The target is a DUF4440 domain-containing protein from Chromadorea: MSGLEQEIKNRQVELAKPFNAGNAAGVAEFYDPDCTMISASGKLVKGREGVEEVYQEYLDGGVMNSKNTTEEVNGSSDWAFERGNYQMEIDRGTVGGGYLLVWKKVNGTWLIHNECFTAPSPASG

The starting binder is a nanobody: DVQLVESGGGLVQPGGSLRLSCAASESIASAFLLAWYRQGPGEQRELVAVIVGETYTMYADSVKGRFTISRDNAKNMVYLLMSNLRPEDTAVYYCNRGRKKPWGQGTQVTVSS

The predicted pose of the binder on its target:
């Protein structure tokens, strides 16, 4: 596991904490203020305020837990992409899909600059 | 607060069909989950169908293949198309966009010969 991959995985672990605590604003702090997000619902939003609204809708809809599993990380000193799979627990089971994130290192901290999640489907297990 | 008003229930014979409607007071375009629930006499409210995001649907085993949930964001409507109805489908049906959101009055479906 590369040092870059471990750095990105560590950020994913830290991001999950506010989400699993029901804290949408806390999740949004992991995003670059100039970010763009295409959410699992297919909605395009911009900035931390838009990200917070999307995560609040997940929580309001009854998503109980979320887990991102990193499959690939590569990049350079200030930019990295991450490809992986997401899972969200809901009342009737678990849904998930794939994602691609572009991370930007800002003042020593990795922040999500671009996000694209595929639409939810049954988790393949 | 988004208010949801259910309609379209009624008395129907076994094997019949009904389409339930759920009118939202505000846009549903941002809703991640939209669902239909039902509550039979003396029973707890149970999840019948859910649409996740724009297109992914899940159903209770008891209604799979007979019921179809859909959403129309432009009209702020959620629908439940019910076919091949059975007496055990008799219940008050509710739509909802989150377990912590207020419930409407529901719409009664009665399946009787």

The target's site spans a helix carrying Glu57, Tyr58, Asp60 and Gly61, strands bearing Met88, Ile90 and Val95, and loops around Arg92 and Pro120. Nanobody residues are numbered sequentially along the chain. Every structure and binding outcome here is computed, and none is measured. Each candidate edits the incumbent, the best design so far.

## Candidate 1

L33Y changes a CDR1 leucine resting on the target's Gly61 and Ile90, and E54Y a CDR2 glutamate grazing its Ser41. Is predicted binding an improvement or a regression?

Neither; it is about on par, and the incumbent stays. Tyr33 keeps only Gly61 and Tyr54 still just grazes Ser41, so the rings appear to add little.

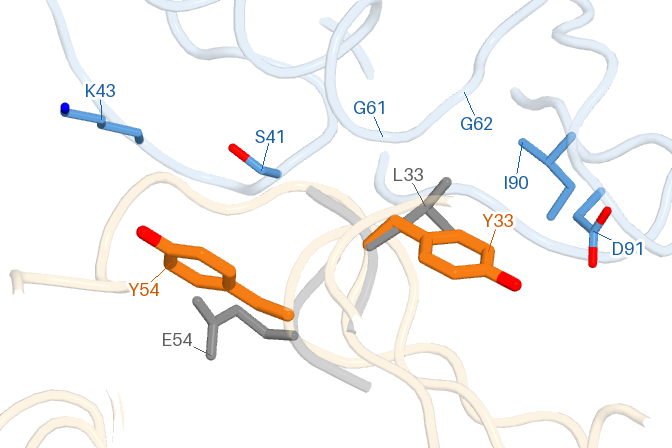
L33Y and E54Y near the target's Ser41, Gly61 and Ile90, with old side chains gray, new ones orange and target residues blue. Throughout, dashed lines are the polar contacts of just the one model drawn; the description keeps to bonds found in a majority of the models.

## Candidate 2

M58K replaces a CDR2 methionine lying against the target's Arg92, while K101G removes a CDR3 salt bridge to its Asp60. Would this hurt the predicted grip?

Yes, it would weaken it, and no reliable pose emerges. Charge repulsion from Arg92 or the missing bridge could be responsible.

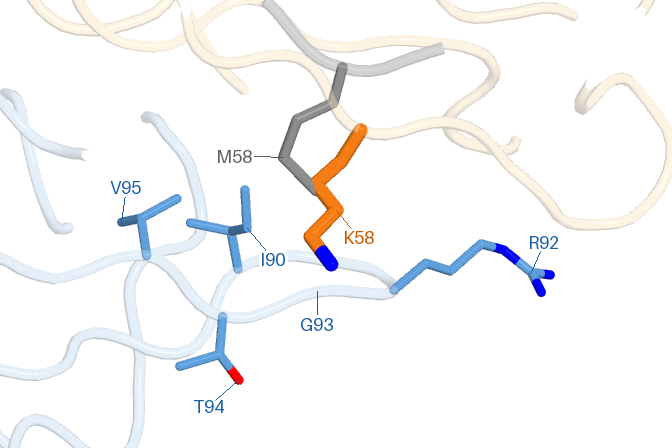
M58K beside the target's Ile90, Arg92 and Gly93.

## Candidate 3

F32N alters the CDR1 ring touching the target's Tyr58, Val63 and Met88, and Y56S the CDR2 ring touching its Val95 and Pro120 to Pro122. How does predicted affinity change?

It falls, and the placement becomes uncertain. Removing both rings probably sacrifices too much hydrophobic contact.

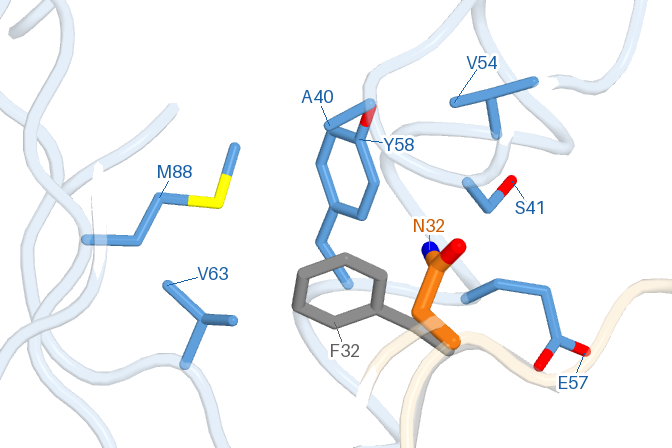
F32N, laid onto the earlier design's pose, near the target's Tyr58, Val63 and Met88.

## Candidate 4

S30R enlarges a CDR1 serine skimming the target's Lys43 and Glu57, and F32L swaps the ring on its Tyr58, Val63 and Met88. Is the target predicted to be held more firmly?

No, less firmly, with no dependable pose. Leucine may fill the patch less well than phenylalanine, though the arginine could also contribute.

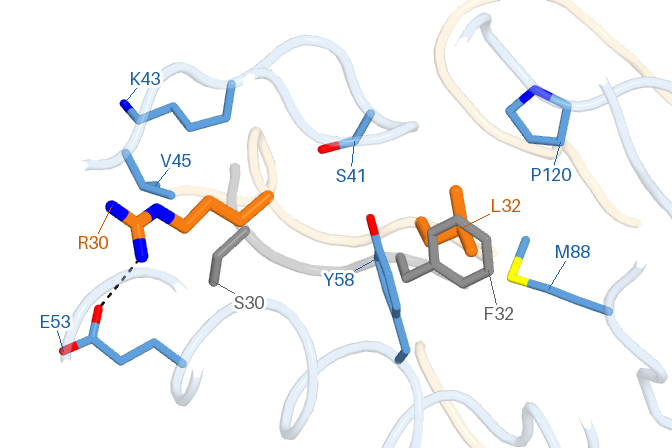
F32L and S30R near the target's Lys43, Tyr58 and Met88.

## Candidate 5

A31L extends a CDR1 alanine just reaching the target's Glu57, and R99M removes a CDR3 salt bridge to its Asp91. Does predicted binding improve or regress?

It regresses, and the model cannot place the binder confidently. The lost charge pair may matter at this stage, or leucine may suit the acidic neighbor poorly.

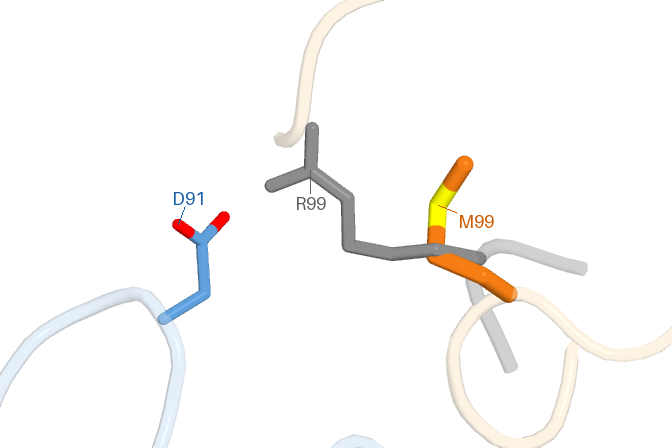
R99M beside the target's Asp91.

## Candidate 6

In CDR2, G53F adds a ring where glycine scarcely meets the target's Ser41 and Pro120, and T55S trims a threonine with no lasting contact. Would the predicted grip suffer?

No, it would improve, making this the incumbent. Phe53 settles against the target's Ala40, Tyr58, Met88, Phe117, Ala119 and Pro120, while Ser55 only brushes Pro122. The binder's Phe32 also gains Glu57 and Ile90. Filling a vacant hydrophobic hollow is the likely reason, although the edits are not tested separately.

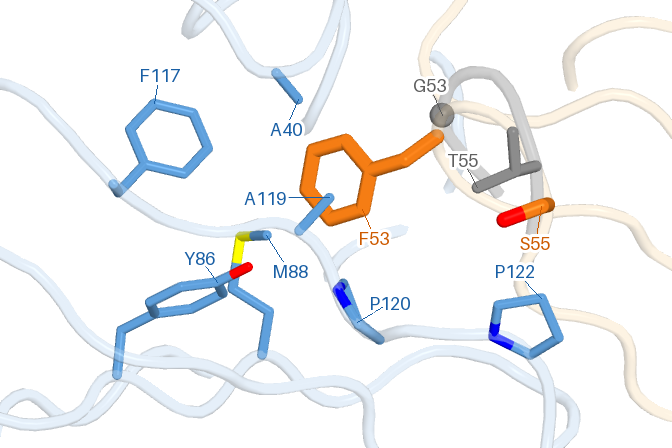
G53F and T55S among the target's Met88, Phe117, Pro120 and Pro122.

## Candidate 7

S30G removes a side chain grazing the target's Glu57, and Y56F takes the hydroxyl off the ring on its Val95, Pro120 and Ser121. What happens to predicted affinity?

It falls. Phe56 keeps those partners and Gly30 stays peripheral, but the binder's Phe53 loses Phe117 and its Val50 loses Arg92. With other contacts gained, the cause is unclear.

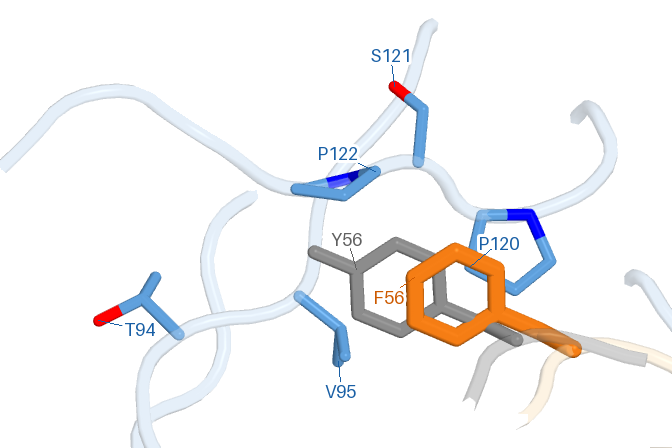
Y56F against the target's Val95, Pro120 and Pro122.

## Candidate 8

S30K and A31Y enlarge two CDR1 residues that hardly reach the target's Glu57. Does the model have the target bound more firmly?

Yes, more firmly, and both edits carry forward. Tyr31 lies against Glu57, while Lys30 only skims it and Lys43. In CDR3, Arg97 gains a salt bridge to the target's Asp60, and Lys100 touches it too. Better coverage of the acidic helix plausibly explains the gain.

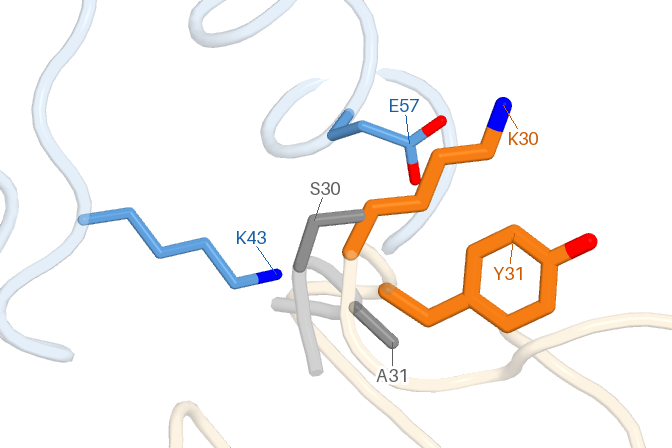
A31Y and S30K near the target's Lys43 and Glu57.

## Candidate 9

Y56N replaces the ring on the target's Val95 and Pro120 to Pro122, and K101A shortens a lysine that now has no stable partner. Is this a predicted improvement or a regression?

An improvement, and it becomes the incumbent. Asn56 hydrogen-bonds to the backbone of the target's Pro120 and touches Pro122, while Ala101 stays clear. The binder's Phe53 gains Val95 and Ala119 but releases Pro120, and salt bridges from Arg99 and Lys100 disappear. A short amide may suit this loop's exposed backbone, though credit belongs to the pair.

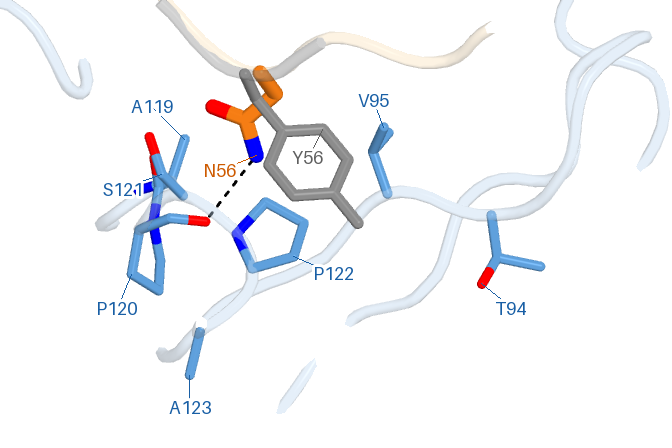
Y56N beside the target's Val95, Pro120 and Pro122.

## Candidate 10

K30R and S55K change residues that lightly touch the target's Glu57 and Ser121, respectively. Would they loosen the predicted hold?

Yes, they would. Arg30 forms a salt bridge with Glu57, but the binder's Tyr31 loses that residue, and Lys55 finds no steady partner. Arginine may be displacing a more useful contact.

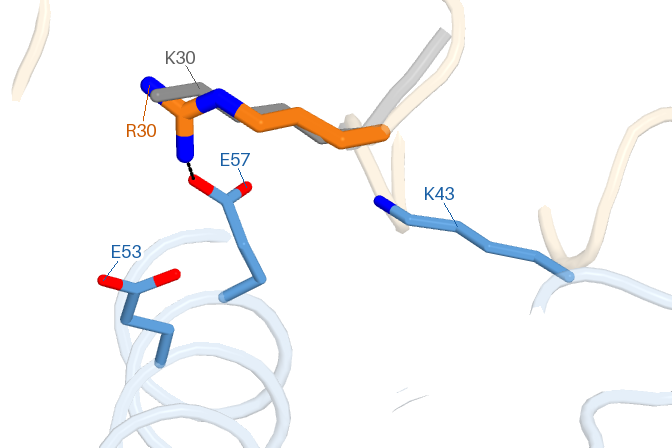
K30R near the target's Lys43, Glu53 and Glu57.

## Candidate 11

F32R replaces a ring now touching the target's Glu57, Tyr58, Val63, Met88, Ile90 and Val95. M58Q changes the methionine on its Ile90, Arg92 and Gly93. How does predicted affinity respond?

It falls sharply, leaving no trustworthy pose. Burying a charge in a mostly hydrophobic patch is probably costly, and glutamine may add to the loss.

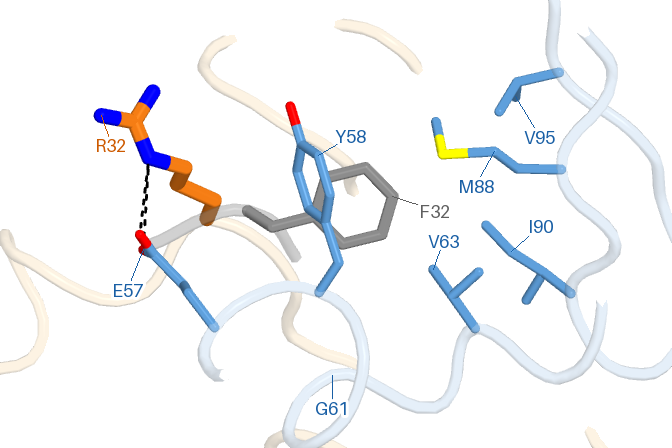
F32R among the target's Tyr58, Val63, Met88 and Ile90.

## Candidate 12

M58H changes that same methionine on the target's Ile90, Arg92 and Gly93, and G98T enlarges a CDR3 glycine skirting its Asp60 and Gly61. Is predicted binding firmer?

No, it is less firm. His58 hydrogen-bonds to the Arg92 backbone and Thr98 meets Asp60, but the binder's Asn56 loses its hydrogen bond and Lys100 leaves Asp60. The new contacts apparently fail to repay those losses.

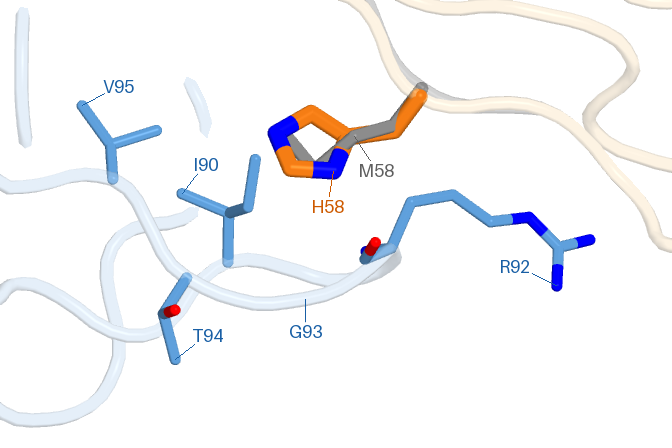
M58H beside the target's Ile90, Arg92 and Gly93.

## Candidate 13

K30R again changes the lysine grazing the target's Glu57, now with R97N, which replaces the arginine bridging its Glu57 and Asp60. Does predicted binding advance or regress?

It regresses. Asn97 barely reaches Asp60, and although Arg30 pairs with Glu57 and Lys100 with Asp60, they seem a poor substitute for one arginine spanning both acids. K30R itself may share the blame.

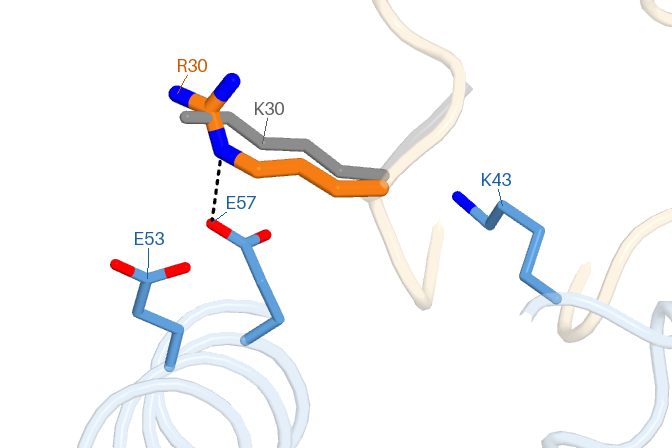
K30R with the target's Lys43, Glu53 and Glu57.

## Candidate 14

Y31N and L33N replace the CDR1 residues resting on the target's Glu57 and Gly61, respectively. Would this hurt the modelled grip?

Yes, severely, and no confident placement remains. Two small polar side chains probably cover the helix too thinly.

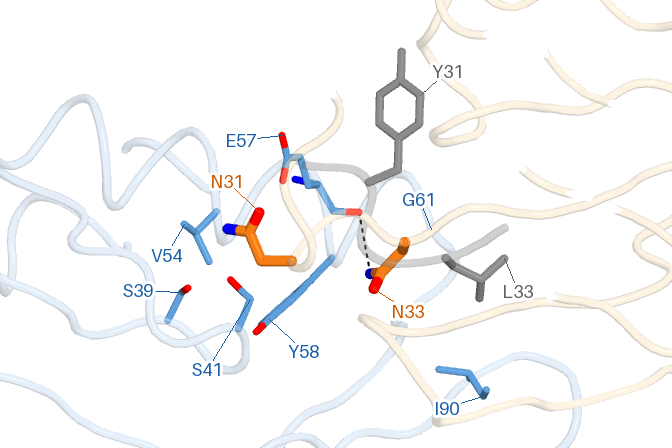
L33N and Y31N near the target's Glu57, Gly61 and Ile90.

## Candidate 15

F32P removes the ring from the target's patch around Tyr58 and Met88, while L33F puts one where leucine meets its Gly61. Which way does predicted affinity move?

It falls steeply, and the pose shifts. Pro32 keeps only Glu57 and Tyr58. Phe33 reaches Tyr58, Val63 and Ile90, but the binder's Phe53 loses Met88 and Val95. A ring one position along apparently cannot rebuild the core, and proline may distort the loop.

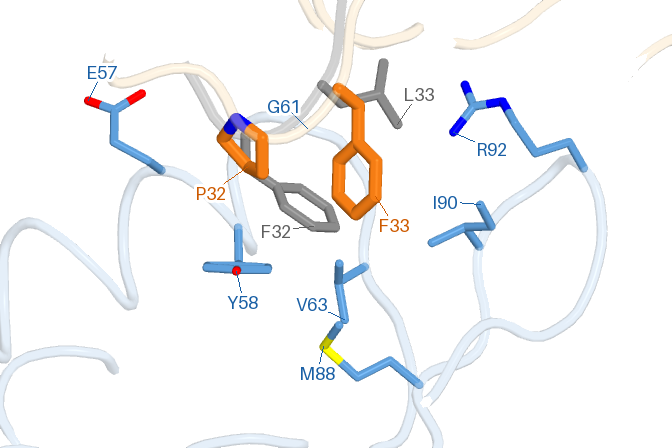
F32P and L33F near the target's Tyr58, Gly61, Val63 and Ile90.

## Candidate 16

F32R again replaces the ring on that hydrophobic patch, and N56Q lengthens the amide bonded to the target's Pro120 backbone. Is the target expected to be held more firmly?

No, far less firmly, without a reliable pose. Both candidates carrying Arg32 fare very poorly, which points to that edit and leaves glutamine's effect unknown.

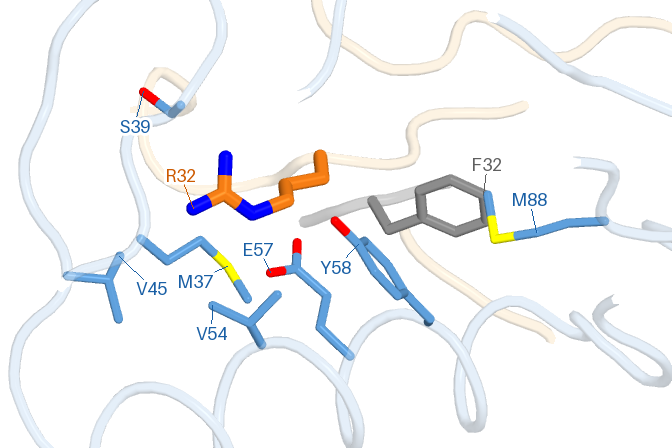
F32R near the target's Glu57, Tyr58 and Met88.

## Candidate 17

L33P changes the leucine on the target's Gly61, and F53E the ring on its Tyr58, Tyr86, Met88, Val95, Phe117 and Ala119. Is the prediction an improvement or a regression?

A large regression, with the binder's position unresolved. Glutamate is probably ill suited to a hydrophobic hollow, and proline may strain CDR1.

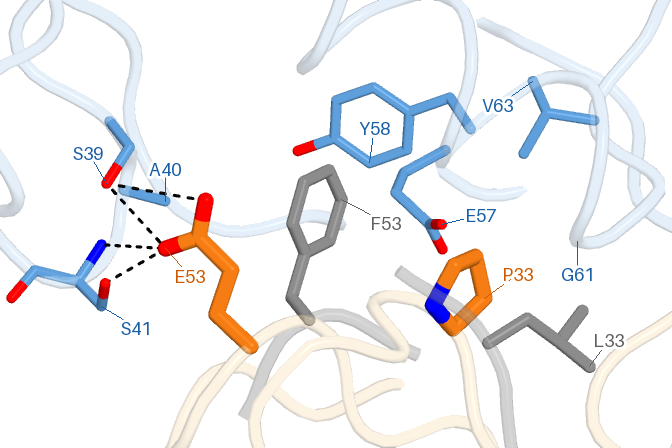
F53E and L33P near the target's Ala40, Tyr58 and Gly61.

## What the target favors

Candidate 9 is the best overall, carrying S30K, A31Y, G53F, T55S, Y56N and K101A. Its predicted binding is far better than the start's, with a moderately confident interface.

Its sequence is: DVQLVESGGGLVQPGGSLRLSCAASESIAKYFLLAWYRQGPGEQRELVAVIVFESNTMYADSVKGRFTISRDNAKNMVYLLMSNLRPEDTAVYYCNRGRKAPWGQGTQVTVSS

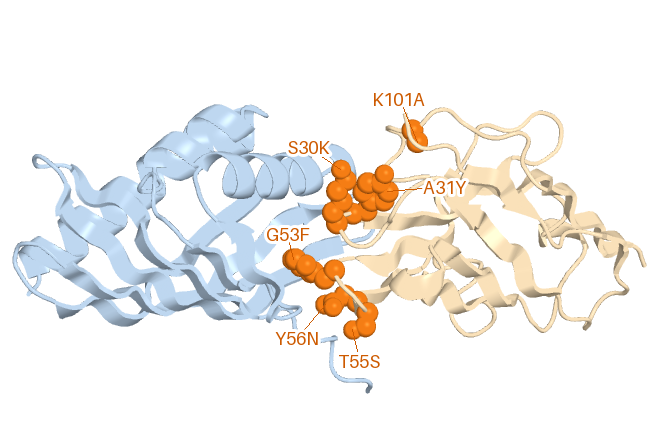
The final complex, with the target pale blue, the binder pale orange and side chains that differ from the start as orange spheres.

The predictions favor a core of two binder phenylalanines, at 32 and 53, covering the target's Tyr58, Met88 and Val95. Along the target's helix, they favor Tyr31 against Glu57, a bulky residue such as Leu33 over Gly61, and Arg97 pairing with both Glu57 and Asp60. At the target's loops, they favor the binder's short Asn56 amide on the Pro120 backbone and its flexible, nonpolar Met58 beside Arg92, which framework Leu47 also contacts.

The predictions argue against replacing either core ring, especially with a charge, against proline in CDR1, and against extra polar contacts that come at the cost of existing ones. Because every candidate pairs two edits, these preferences for single positions remain inferences.